# An antibody Fv against a conserved Nitratifractor protein

The target is a conserved protein from Nitratifractor sp., or possibly one domain of it: MTKEKKEYTLSKQLLRSGTAIGALIAEAQYAQSKADFINKMYISLKEANESRYWIRLLTDCEYITENMSTSIYNDVEELIKMLTSSINTTKEKLHEK

The starting Fv, numbered sequentially along each chain, is: VH: QVQLQQSRAELARPGASVKMSCKASGYTFTDDFIQWVKQRPGQALEWIGYINLDNGKTKNNQKFKDKATLTADKSSSTAYMQLSSLTSDDSAVYYCARDDIINMYWGQGTTLTVSS VL: DIVLTQSPAILSVTPGDSVSLSCRASQSVDNLLHWYQQRSHESPRLLITYANDLASGIPSRFSGNGSGTDFTLNINSVETEDFGMYFCQQTLDVPLTFGGGTKLEIK

Structure prediction before any mutation:
């Protein structure tokens, strides 16, 4: 029961993080300024990093297989790279005035 | 763990130039910026500029445009700042800081003393 | 240049007191305002980013609020390791200016 309760709690955290990332990226499309866009994407990046942490934790605790972990981990890594690049590009544009 | 190691303290004469380094370690490469900050004794922090380690692009405080030149060596993860035409006003501690968007990591500072 | 004015310049308190430090910008910086702590003879460290987001590893007794031109750093129940300098920085516009600082010292 402790392992099943722990797995349920950790799986809820991963689901919350994934849902939040999608919602924040969608909201960033309606940002009112470059500053607002940076902040929304920053929050998404934090959620993506949290997801990466939880995937590693679930794998280390054997709640998910290495195959499942590798598939999801690669997707999250690609998302982190995209978010990082988007934020840095916007910062550079913000400072071009 | 991310660490920024700055070069040793410098003693220089007025009119000379010095070049300081800021090496990042404990870090897997991503796109980020290295910022440079000046602090005279007992004074506030003063922003000099930043450099993007991936592409070498810089933004500089106009106040330091002719004083400080920012460069980087991507292969060694090292940022450099050259200070030219030194005066006593350039005596300060100089910090580098890495902005990885989520966190900010600071070097230990390089003390520059300019004396005649 | 955007000027950041911090007040008070010096704040003398006893451990256990709760304090608020002010940072005012000469024009709106949206939420692009960040707070740093600098202990004596140390490098600065990030406390708060984007006005109100607590940096990793920073105790929850620190909090930030504000937007636009008026910002506050709060320290609930000051501890002995909290004494030192506090700076704000804006990152909306180049140069990315810092405030003059507030010294938090033991009474």
């Amino acid at each position: 029961m402790t392992k099943e309760k722990k797995e349920y709690t950790l799986s809820k955290q991963l689901l919350r993080s994934g849902t939040a990332i999608g919602a924040l990226i969608a909201e960033a499309q309606y940002a009112q300024s470059k500053a607002d866009f940076i902040n929304k994407m920053y929050i998404s990046l934090k959620e993506a990093n949290e997801s990466r942490y939880w995937i590693r934790l679930l794998t280390d605790c054997e709640y998910i297989t290495e195959n499942m972990s590798t598939s999801i981990y690669n997707d999250v890594e690609e998302l982190i790279k995209m978010l990082t690049s988007s934020i840095n590009t916007t910062k550079e544009k913000l400072h071009e005035k | 763990q991310v660490q920024l190691q700055q070069s040793r303290a410098e003693l220089a004469r007025p009119g000379a130039s010095v070049k300081m380094s800021c090496k990042a370690s404990g870090y897997t490469f991503t796109d980020d910026f290295i910022q440079w900050v000046k602090q005279r004794p007992g004074q506030a922090l003063e922003w000099i500029g930043y450099i993007n380690l991936d592409n070498g692009k810089t933004k500089n405080n106009q106040k330091f445009k002719d004083k400080a030149t920012l460069t980087a060596d991507k292969s060694s993860s090292t940022a450099y700042m050259q200070l030219s035409s030194l005066t006593s006003d350039d005596s300060a501690v100089y910090y580098c800081a890495r902005d990885d968007i989520i966190n900010m990591y600071w070097g230990q500072g390089t003390t520059l003393t300019v004396s005649s | 240049d955007i000027v950041l004015t911090q007040s008070p310049a010096i704040l003398s308190v006893t451990p256990g007191d709760s304090v608020s430090l002010s940072c005012r910008a000469s024009q709106s910086v949206d939420n692009l305002l960040h707070w740093y702590q600098q202990r004596s003879h140390e490098s600065p460290r990030l406390l708060i980013t984007y006005a109100n987001d607590l940096a990793s590893g920073i105790p929850s007794r620190f909090s930030g609020n504000g937007s636009g031109t008026d910002f506050t750093l709060n320290i609930n129940s000051v501890e002995t390791e909290d004494f030192g300098m506090y700076f704000c920085q804006q990152t909306l516009d180049v140069p990315l200016t810092f405030g003059g600082g507030t010294k938090l010292e033991i009474k």

Every structure and effect described here comes from computational prediction, and none has been measured.

## CDR-H1 and the CDR2 loops

Heavy-chain D31E + light-chain T91I is predicted to bind worse than the baseline, which for now is the starting Fv. Both positions keep their backbone hydrogen bonds, to target N88 and H95 respectively, and the longer glutamate adds another to N88. Light-chain T49 trades packing on target Y42 for a hydrogen bond. These small shifts do not explain the drop.

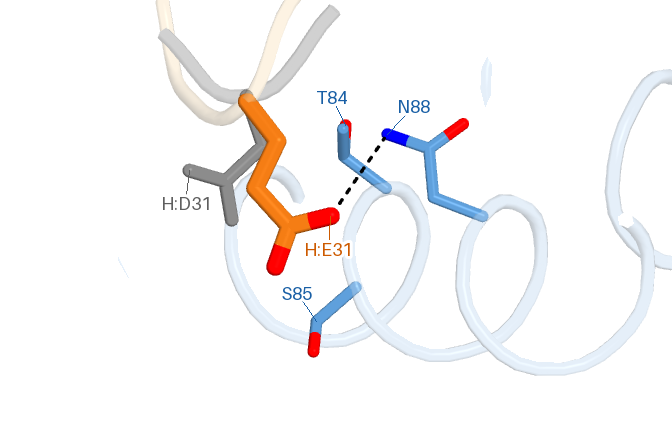
Heavy-chain D31E near target T84, S85 and N88, with the old side chain gray, the new one orange and target residues blue. The close-ups each come from a single predicted structure, whose polar contacts are dashed; the description keeps to bonds found in a majority of the models.

The heavy-chain Y50K + light-chain Y50T mutant falls far below the baseline in predicted binding. The heavy-chain tyrosine, in CDR-H2, packs on target H95 and hydrogen-bonds to it, while the light-chain one, in CDR-L2, lies against target I38 and Y42. With both rings gone, the model cannot place the Fv reliably, and either loss could be responsible.

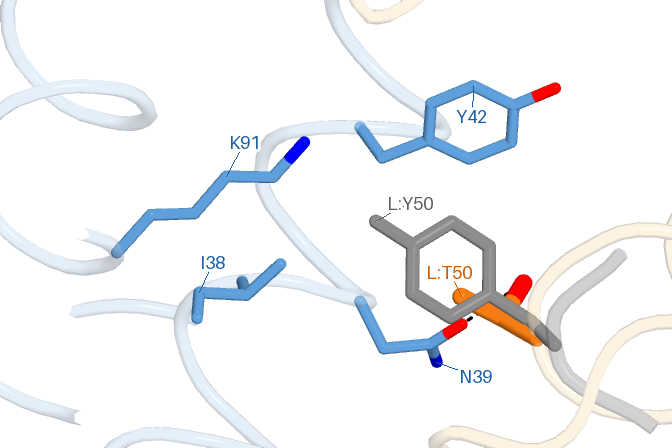
Light-chain Y50T near target I38, N39, Y42 and K91.

With heavy-chain Y50K + light-chain L32V, the Fv is expected to bind far worse than the baseline. Valine shortens a CDR-L1 side chain that rests on target A35, and again no dependable pose emerges. The lysine is common to both collapses, which makes it suspect, but it is never tested alone.

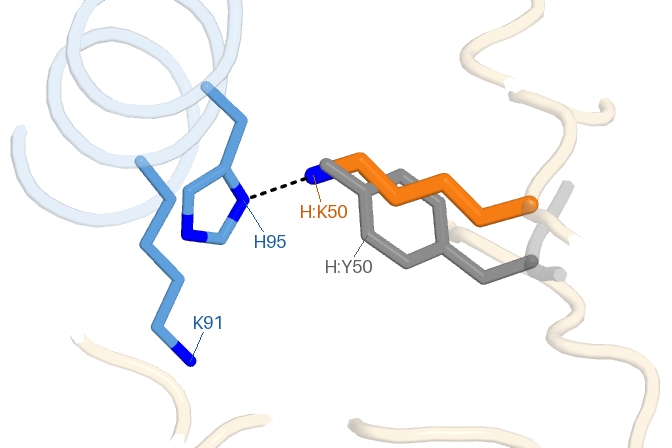
Heavy-chain Y50K beside target K91 and H95.

For heavy-chain F33W + light-chain Y50V, the prediction is far worse than for the baseline. Heavy-chain F33 packs on target N88 and E92, where tryptophan may be too bulky, and valine offers target Y42 much less surface than tyrosine does. With the pose uncertain, both explanations remain guesses.

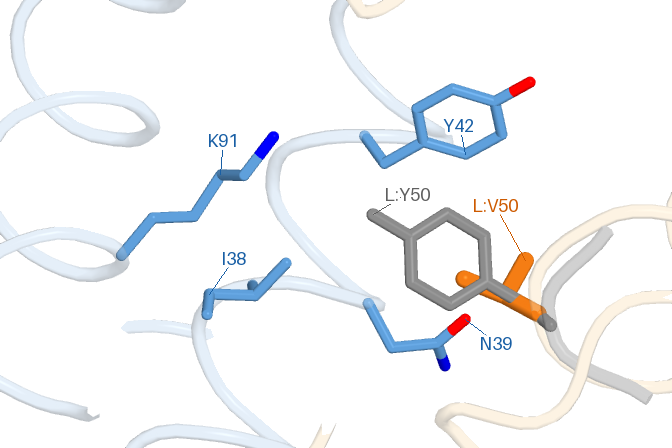
Light-chain Y50V near target I38, N39, Y42 and K91.

## CDR-H3 and the light-chain loops

Modelled binding of the heavy-chain I101L + I102Y mutant trails the baseline. In CDR-H3, I101 packs on target L45, T84, I87 and N88, and I102 on target L45, K46 and N49. The new leucine takes over the latter patch, while the tyrosine packs on K46 and hydrogen-bonds to its backbone. Heavy-chain D31 exchanges its bond to target N88 for a salt bridge with target K91. The Fv seems to have slipped, and losing the loop's hold around I87 and N88 may be the cost.

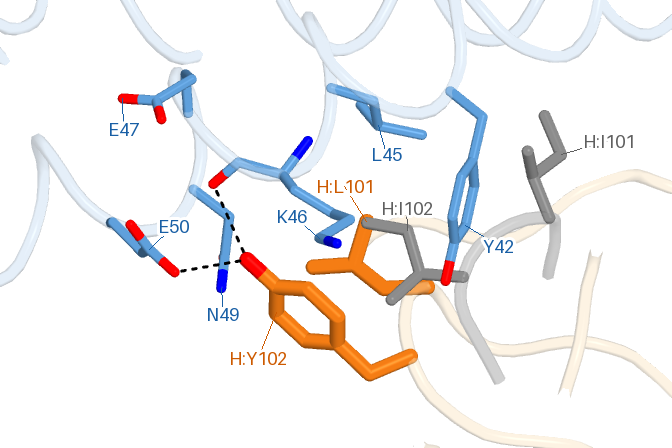
Heavy-chain I101L + I102Y near target L45, K46 and N49, with the old binder laid onto the new pose.

Carrying light-chain Y50W + D53N, the Fv should bind less well than the baseline, according to the model. Light-chain D53 hydrogen-bonds to target Y42 and forms a salt bridge with target K46, which neutral asparagine cannot do. Tryptophan also enlarges the neighboring ring. The mutant's pose is too uncertain to show which matters.

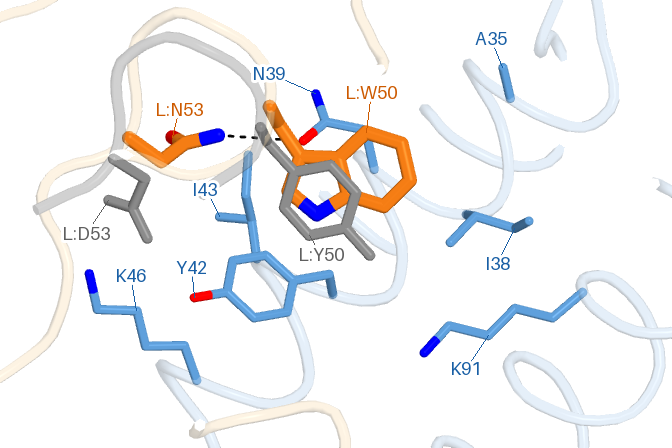
Light-chain Y50W + D53N near target I38, Y42 and K46.

Heavy-chain F33H + light-chain T91L comes out about equal to the baseline in the prediction. Histidine preserves the packing on target N88 and E92 and adds a hydrogen bond to E92, so a compact polar ring appears acceptable here. The leucine keeps the backbone bond to target H95, although heavy-chain K59 loses its own bond to that residue. The baseline stays as it is.

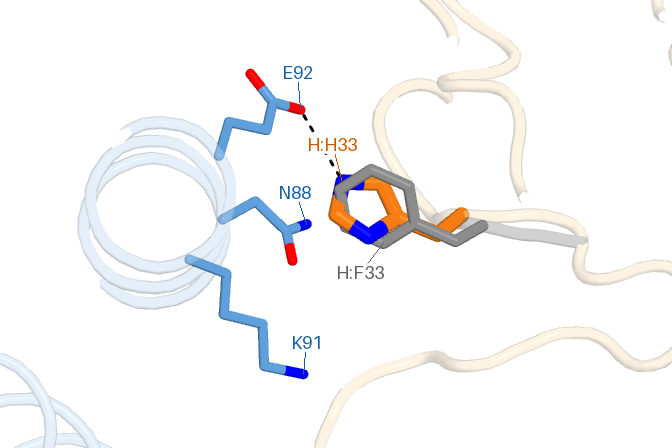
Heavy-chain F33H beside target N88, K91 and E92.

The light-chain L32Y + L92Y mutant's computed binding is far below the baseline's. The leucines touch target A35 and L94 respectively, both nonpolar. Introducing two large, hydroxyl-bearing rings together may crowd this patch, but there is no trustworthy pose to confirm it.

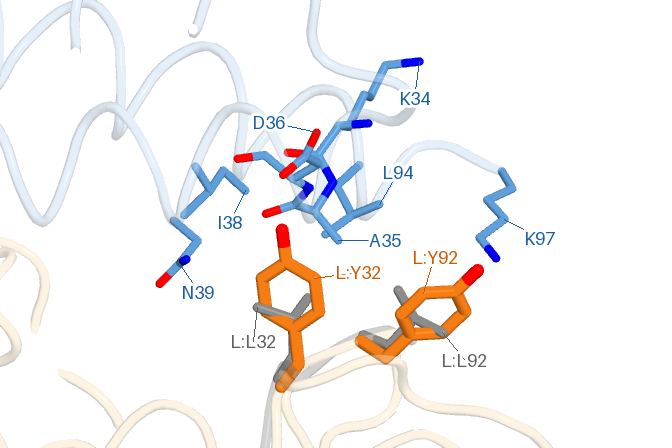
Light-chain L32Y + L92Y near target A35, I38 and L94, with the mutant laid onto the earlier design's pose.

With light-chain D93G + L96G in place, the Fv is predicted to lag far behind the baseline. In CDR-L3, D93 only grazes target K97, whereas L96 packs on target H95. Glycines remove that packing and probably loosen the loop, and the model finds no convincing way to dock the mutant.

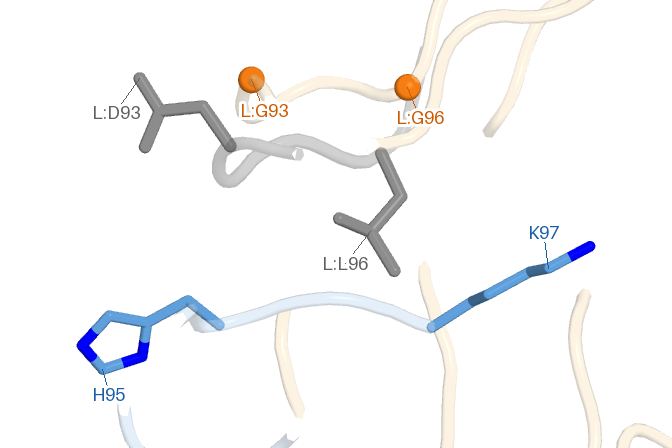
Light-chain D93G + L96G near target H95 and K97.

Set against the baseline, heavy-chain D31Y + light-chain T91G is predicted to be about equivalent. The tyrosine gains packing on target K81 and T84, and the backbone bonds to target N88 and H95 both survive. Light-chain position 91 makes its bond as threonine, isoleucine, leucine or glycine, so that contact needs no particular side chain. Neither mutation is kept.

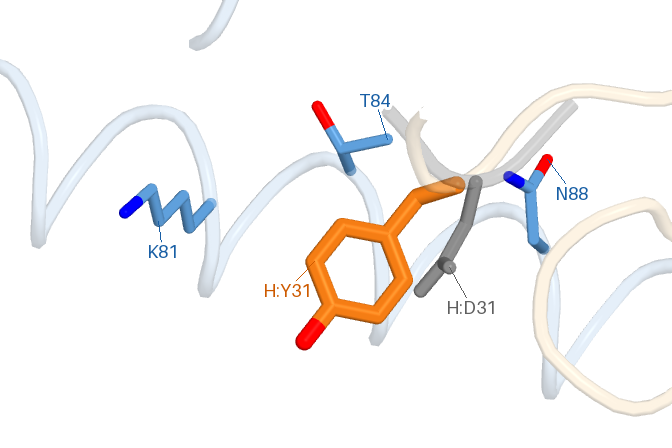
Heavy-chain D31Y beside target K81, T84 and N88.

## The heavy-chain loops and CDR-L3

The heavy-chain F29I + I102L mutant outperforms the baseline in predicted binding. F29, in CDR-H1, has no consistent target contact, but isoleucine packs on target N49 and I80. The leucine retains target L45, K46 and N49 and also reaches Y42, while heavy-chain T30 gains a hydrogen bond to target N88. Closer aliphatic packing against the helices is a plausible reason, though either mutation could supply it. Both enter the baseline.

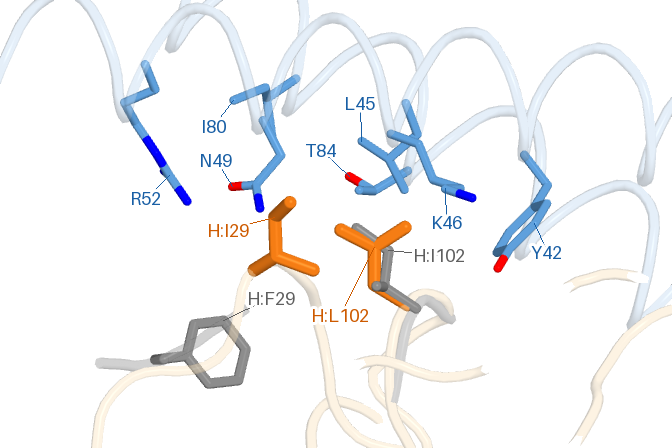
Heavy-chain F29I + I102L near target Y42, L45, K46, N49 and I80.

Given heavy-chain Y50R + light-chain L92R, the Fv is expected to track the new baseline closely. The heavy-chain arginine still hydrogen-bonds to target H95 and adds a salt bridge with target E92, but neither it nor light-chain L96 packs on H95. The light-chain arginine still lies against target L94, presumably through its aliphatic stem. Gains and losses may cancel, and the pair is not kept. A positive charge at heavy-chain position 50 is evidently tolerable, so charge alone cannot explain the lysine mutants.

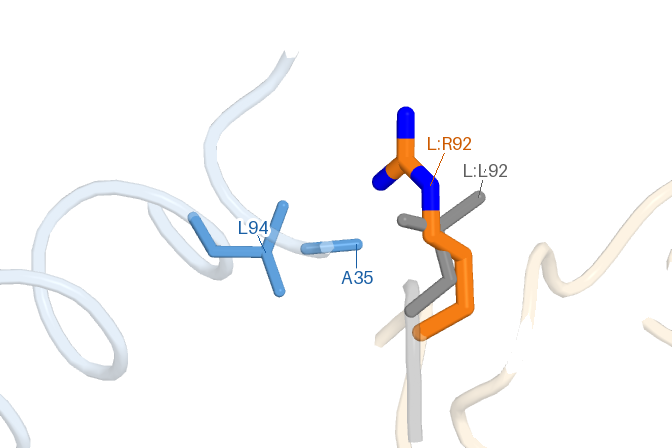
Light-chain L92R near target A35 and L94.

The prediction for heavy-chain I29L + Y50H is about level with the baseline. Leucine only brushes target N49, R52 and I80, and histidine makes no lasting contact where tyrosine held target H95. Heavy-chain K59 also stops packing on H95. The contacts suggest a loss that the outcome does not show, so this tyrosine looks dispensable here. The baseline is unchanged.

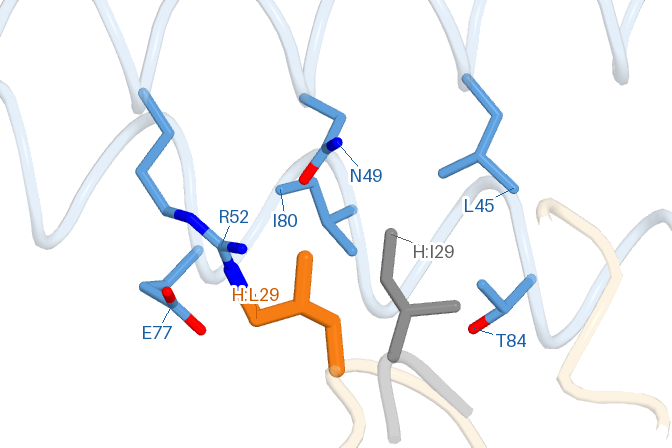
Heavy-chain I29L near target N49, R52 and I80.

Computed binding of the heavy-chain N52R + light-chain L92I mutant exceeds the baseline's. In CDR-H2, the asparagine's hydrogen bond to target E92 becomes a salt bridge, and the long arginine packs on target N88 and E92. The isoleucine keeps the contact with target L94. Heavy-chain I101 gains packing on N88 as heavy-chain T30 loses its bond there. Charge pairing is the most visible improvement, although the isoleucine may contribute, and both mutations are carried forward.

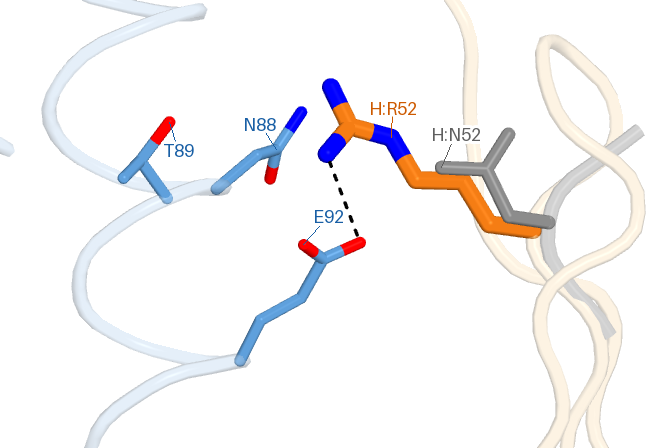
Heavy-chain N52R beside target N88, T89 and E92.

With heavy-chain I29F + R52N, which restores two starting residues, the Fv is predicted to underperform the baseline. Phenylalanine now touches target R52, E77 and K81 as well as I80, but the asparagine hardly reaches target E92 and the salt bridge disappears. This fits a useful role for the arginine, without separating it from position 29. Heavy-chain I29 and R52 both stay.

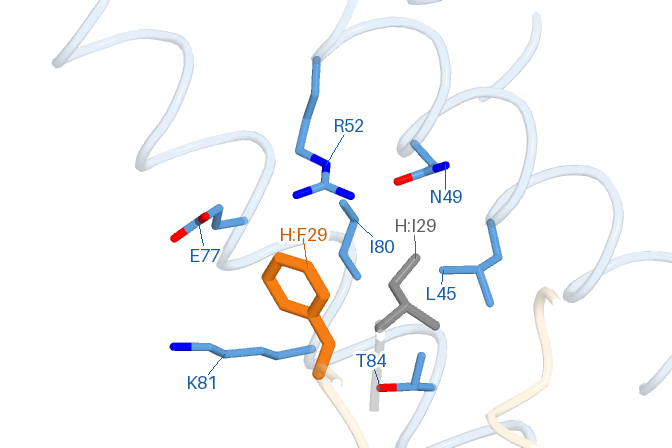
Heavy-chain I29F near target R52, E77, I80 and K81.

## Around target N88 and L94

Heavy-chain I101N + light-chain L32F is predicted to bind better than the baseline. The asparagine gives up packing on target Y42, L45, T84 and N88, keeps I87, and hydrogen-bonds to target N88 and K91. An amide plausibly suits these polar side chains. The phenylalanine extends from target A35 to I38 and L94, while light-chain D30 loses A35 and light-chain Y50 loses I38. An aromatic ring therefore fits at light-chain position 32, and the earlier tyrosine mutant may have suffered from its hydroxyl or its partner mutation. Both mutations join the baseline, with their shares of the gain unresolved.

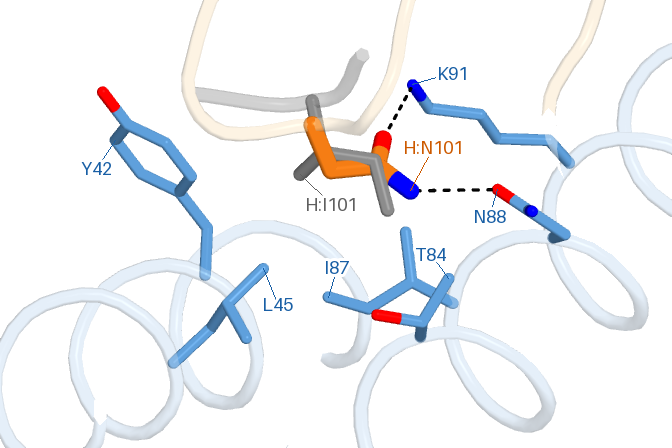
Heavy-chain I101N beside target I87, N88 and K91.

The heavy-chain D32N + D54E mutant parallels the baseline in modelled binding. Position 32 only skims target N88 as either residue, and position 54 has no regular contact before or after. Heavy-chain I29 and D31 pick up packing on target T84 and N88 respectively, with no clear benefit, and the mutations are not adopted.

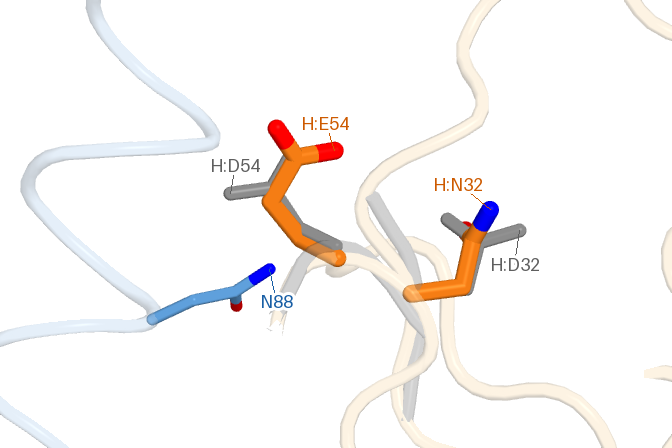
Heavy-chain D32N + D54E, shown with target N88.

With heavy-chain D32N + D100N, the Fv is expected to match the baseline closely. These positions remain at the fringe of target N88 and L45 respectively. Neither aspartate forms a salt bridge with the target, which may be why removing their charges matters so little. The baseline stands.

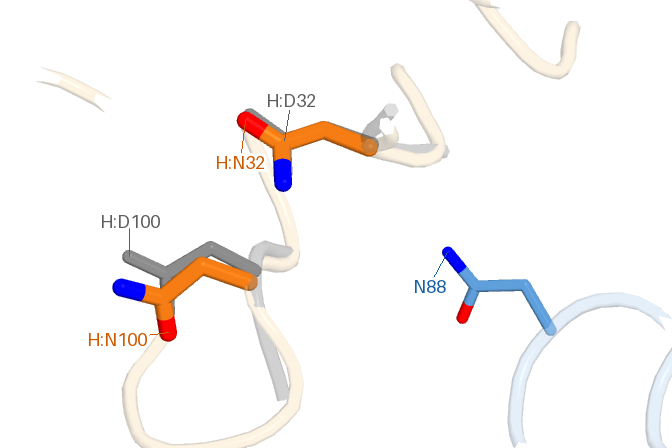
Heavy-chain D32N + D100N, shown with target N88.

## The interface as a whole

The best design carries heavy-chain F29I + N52R + I101N + I102L and light-chain L32F + L92I: VH: QVQLQQSRAELARPGASVKMSCKASGYTITDDFIQWVKQRPGQALEWIGYIRLDNGKTKNNQKFKDKATLTADKSSSTAYMQLSSLTSDDSAVYYCARDDNLNMYWGQGTTLTVSS VL: DIVLTQSPAILSVTPGDSVSLSCRASQSVDNFLHWYQQRSHESPRLLITYANDLASGIPSRFSGNGSGTDFTLNINSVETEDFGMYFCQQTIDVPLTFGGGTKLEIK

Its predicted binding is far better than that of the starting Fv, though confidence in the modelled interface is only moderate.

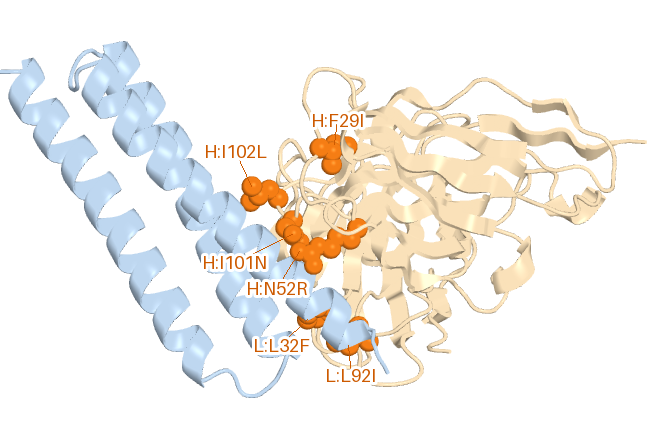
The whole final complex, with the target pale blue, the binder pale orange and side chains that differ from the start as orange spheres.

Along target N88, K91 and E92, the predictions favor complementary polar groups. Heavy-chain R52 pairs with target E92 and, in the final model, hydrogen-bonds to target T89 and the backbone of S85. Heavy-chain D99, never varied, pairs with target K91, and heavy-chain N101 bonds to target N88 and K91. A compact ring, phenylalanine or histidine, suits heavy-chain position 33.

Elsewhere they favor well-fitted nonpolar side chains: leucine at heavy-chain 102 against target L45, K46 and N49, phenylalanine at light-chain 32 across target A35, I38 and L94, and isoleucine at light-chain 92 beside target L94. Heavy-chain I29 accompanies a gain but is not a clear contact in the final model. The predictions also favor keeping light-chain Y50 and D53 against target Y42 and K46, and light-chain L96 against target H95.

They weigh against replacing light-chain Y50, putting glycines at light-chain 93 and 96, lysine at heavy-chain 50, and bulky aromatics such as tryptophan at heavy-chain 33 or tyrosine at heavy-chain 102 or light-chain 32 and 92. Conservative changes at the fringe appear to offer little. Because every mutant changes a pair of residues, these preferences are firmer for the combinations than for any single side chain.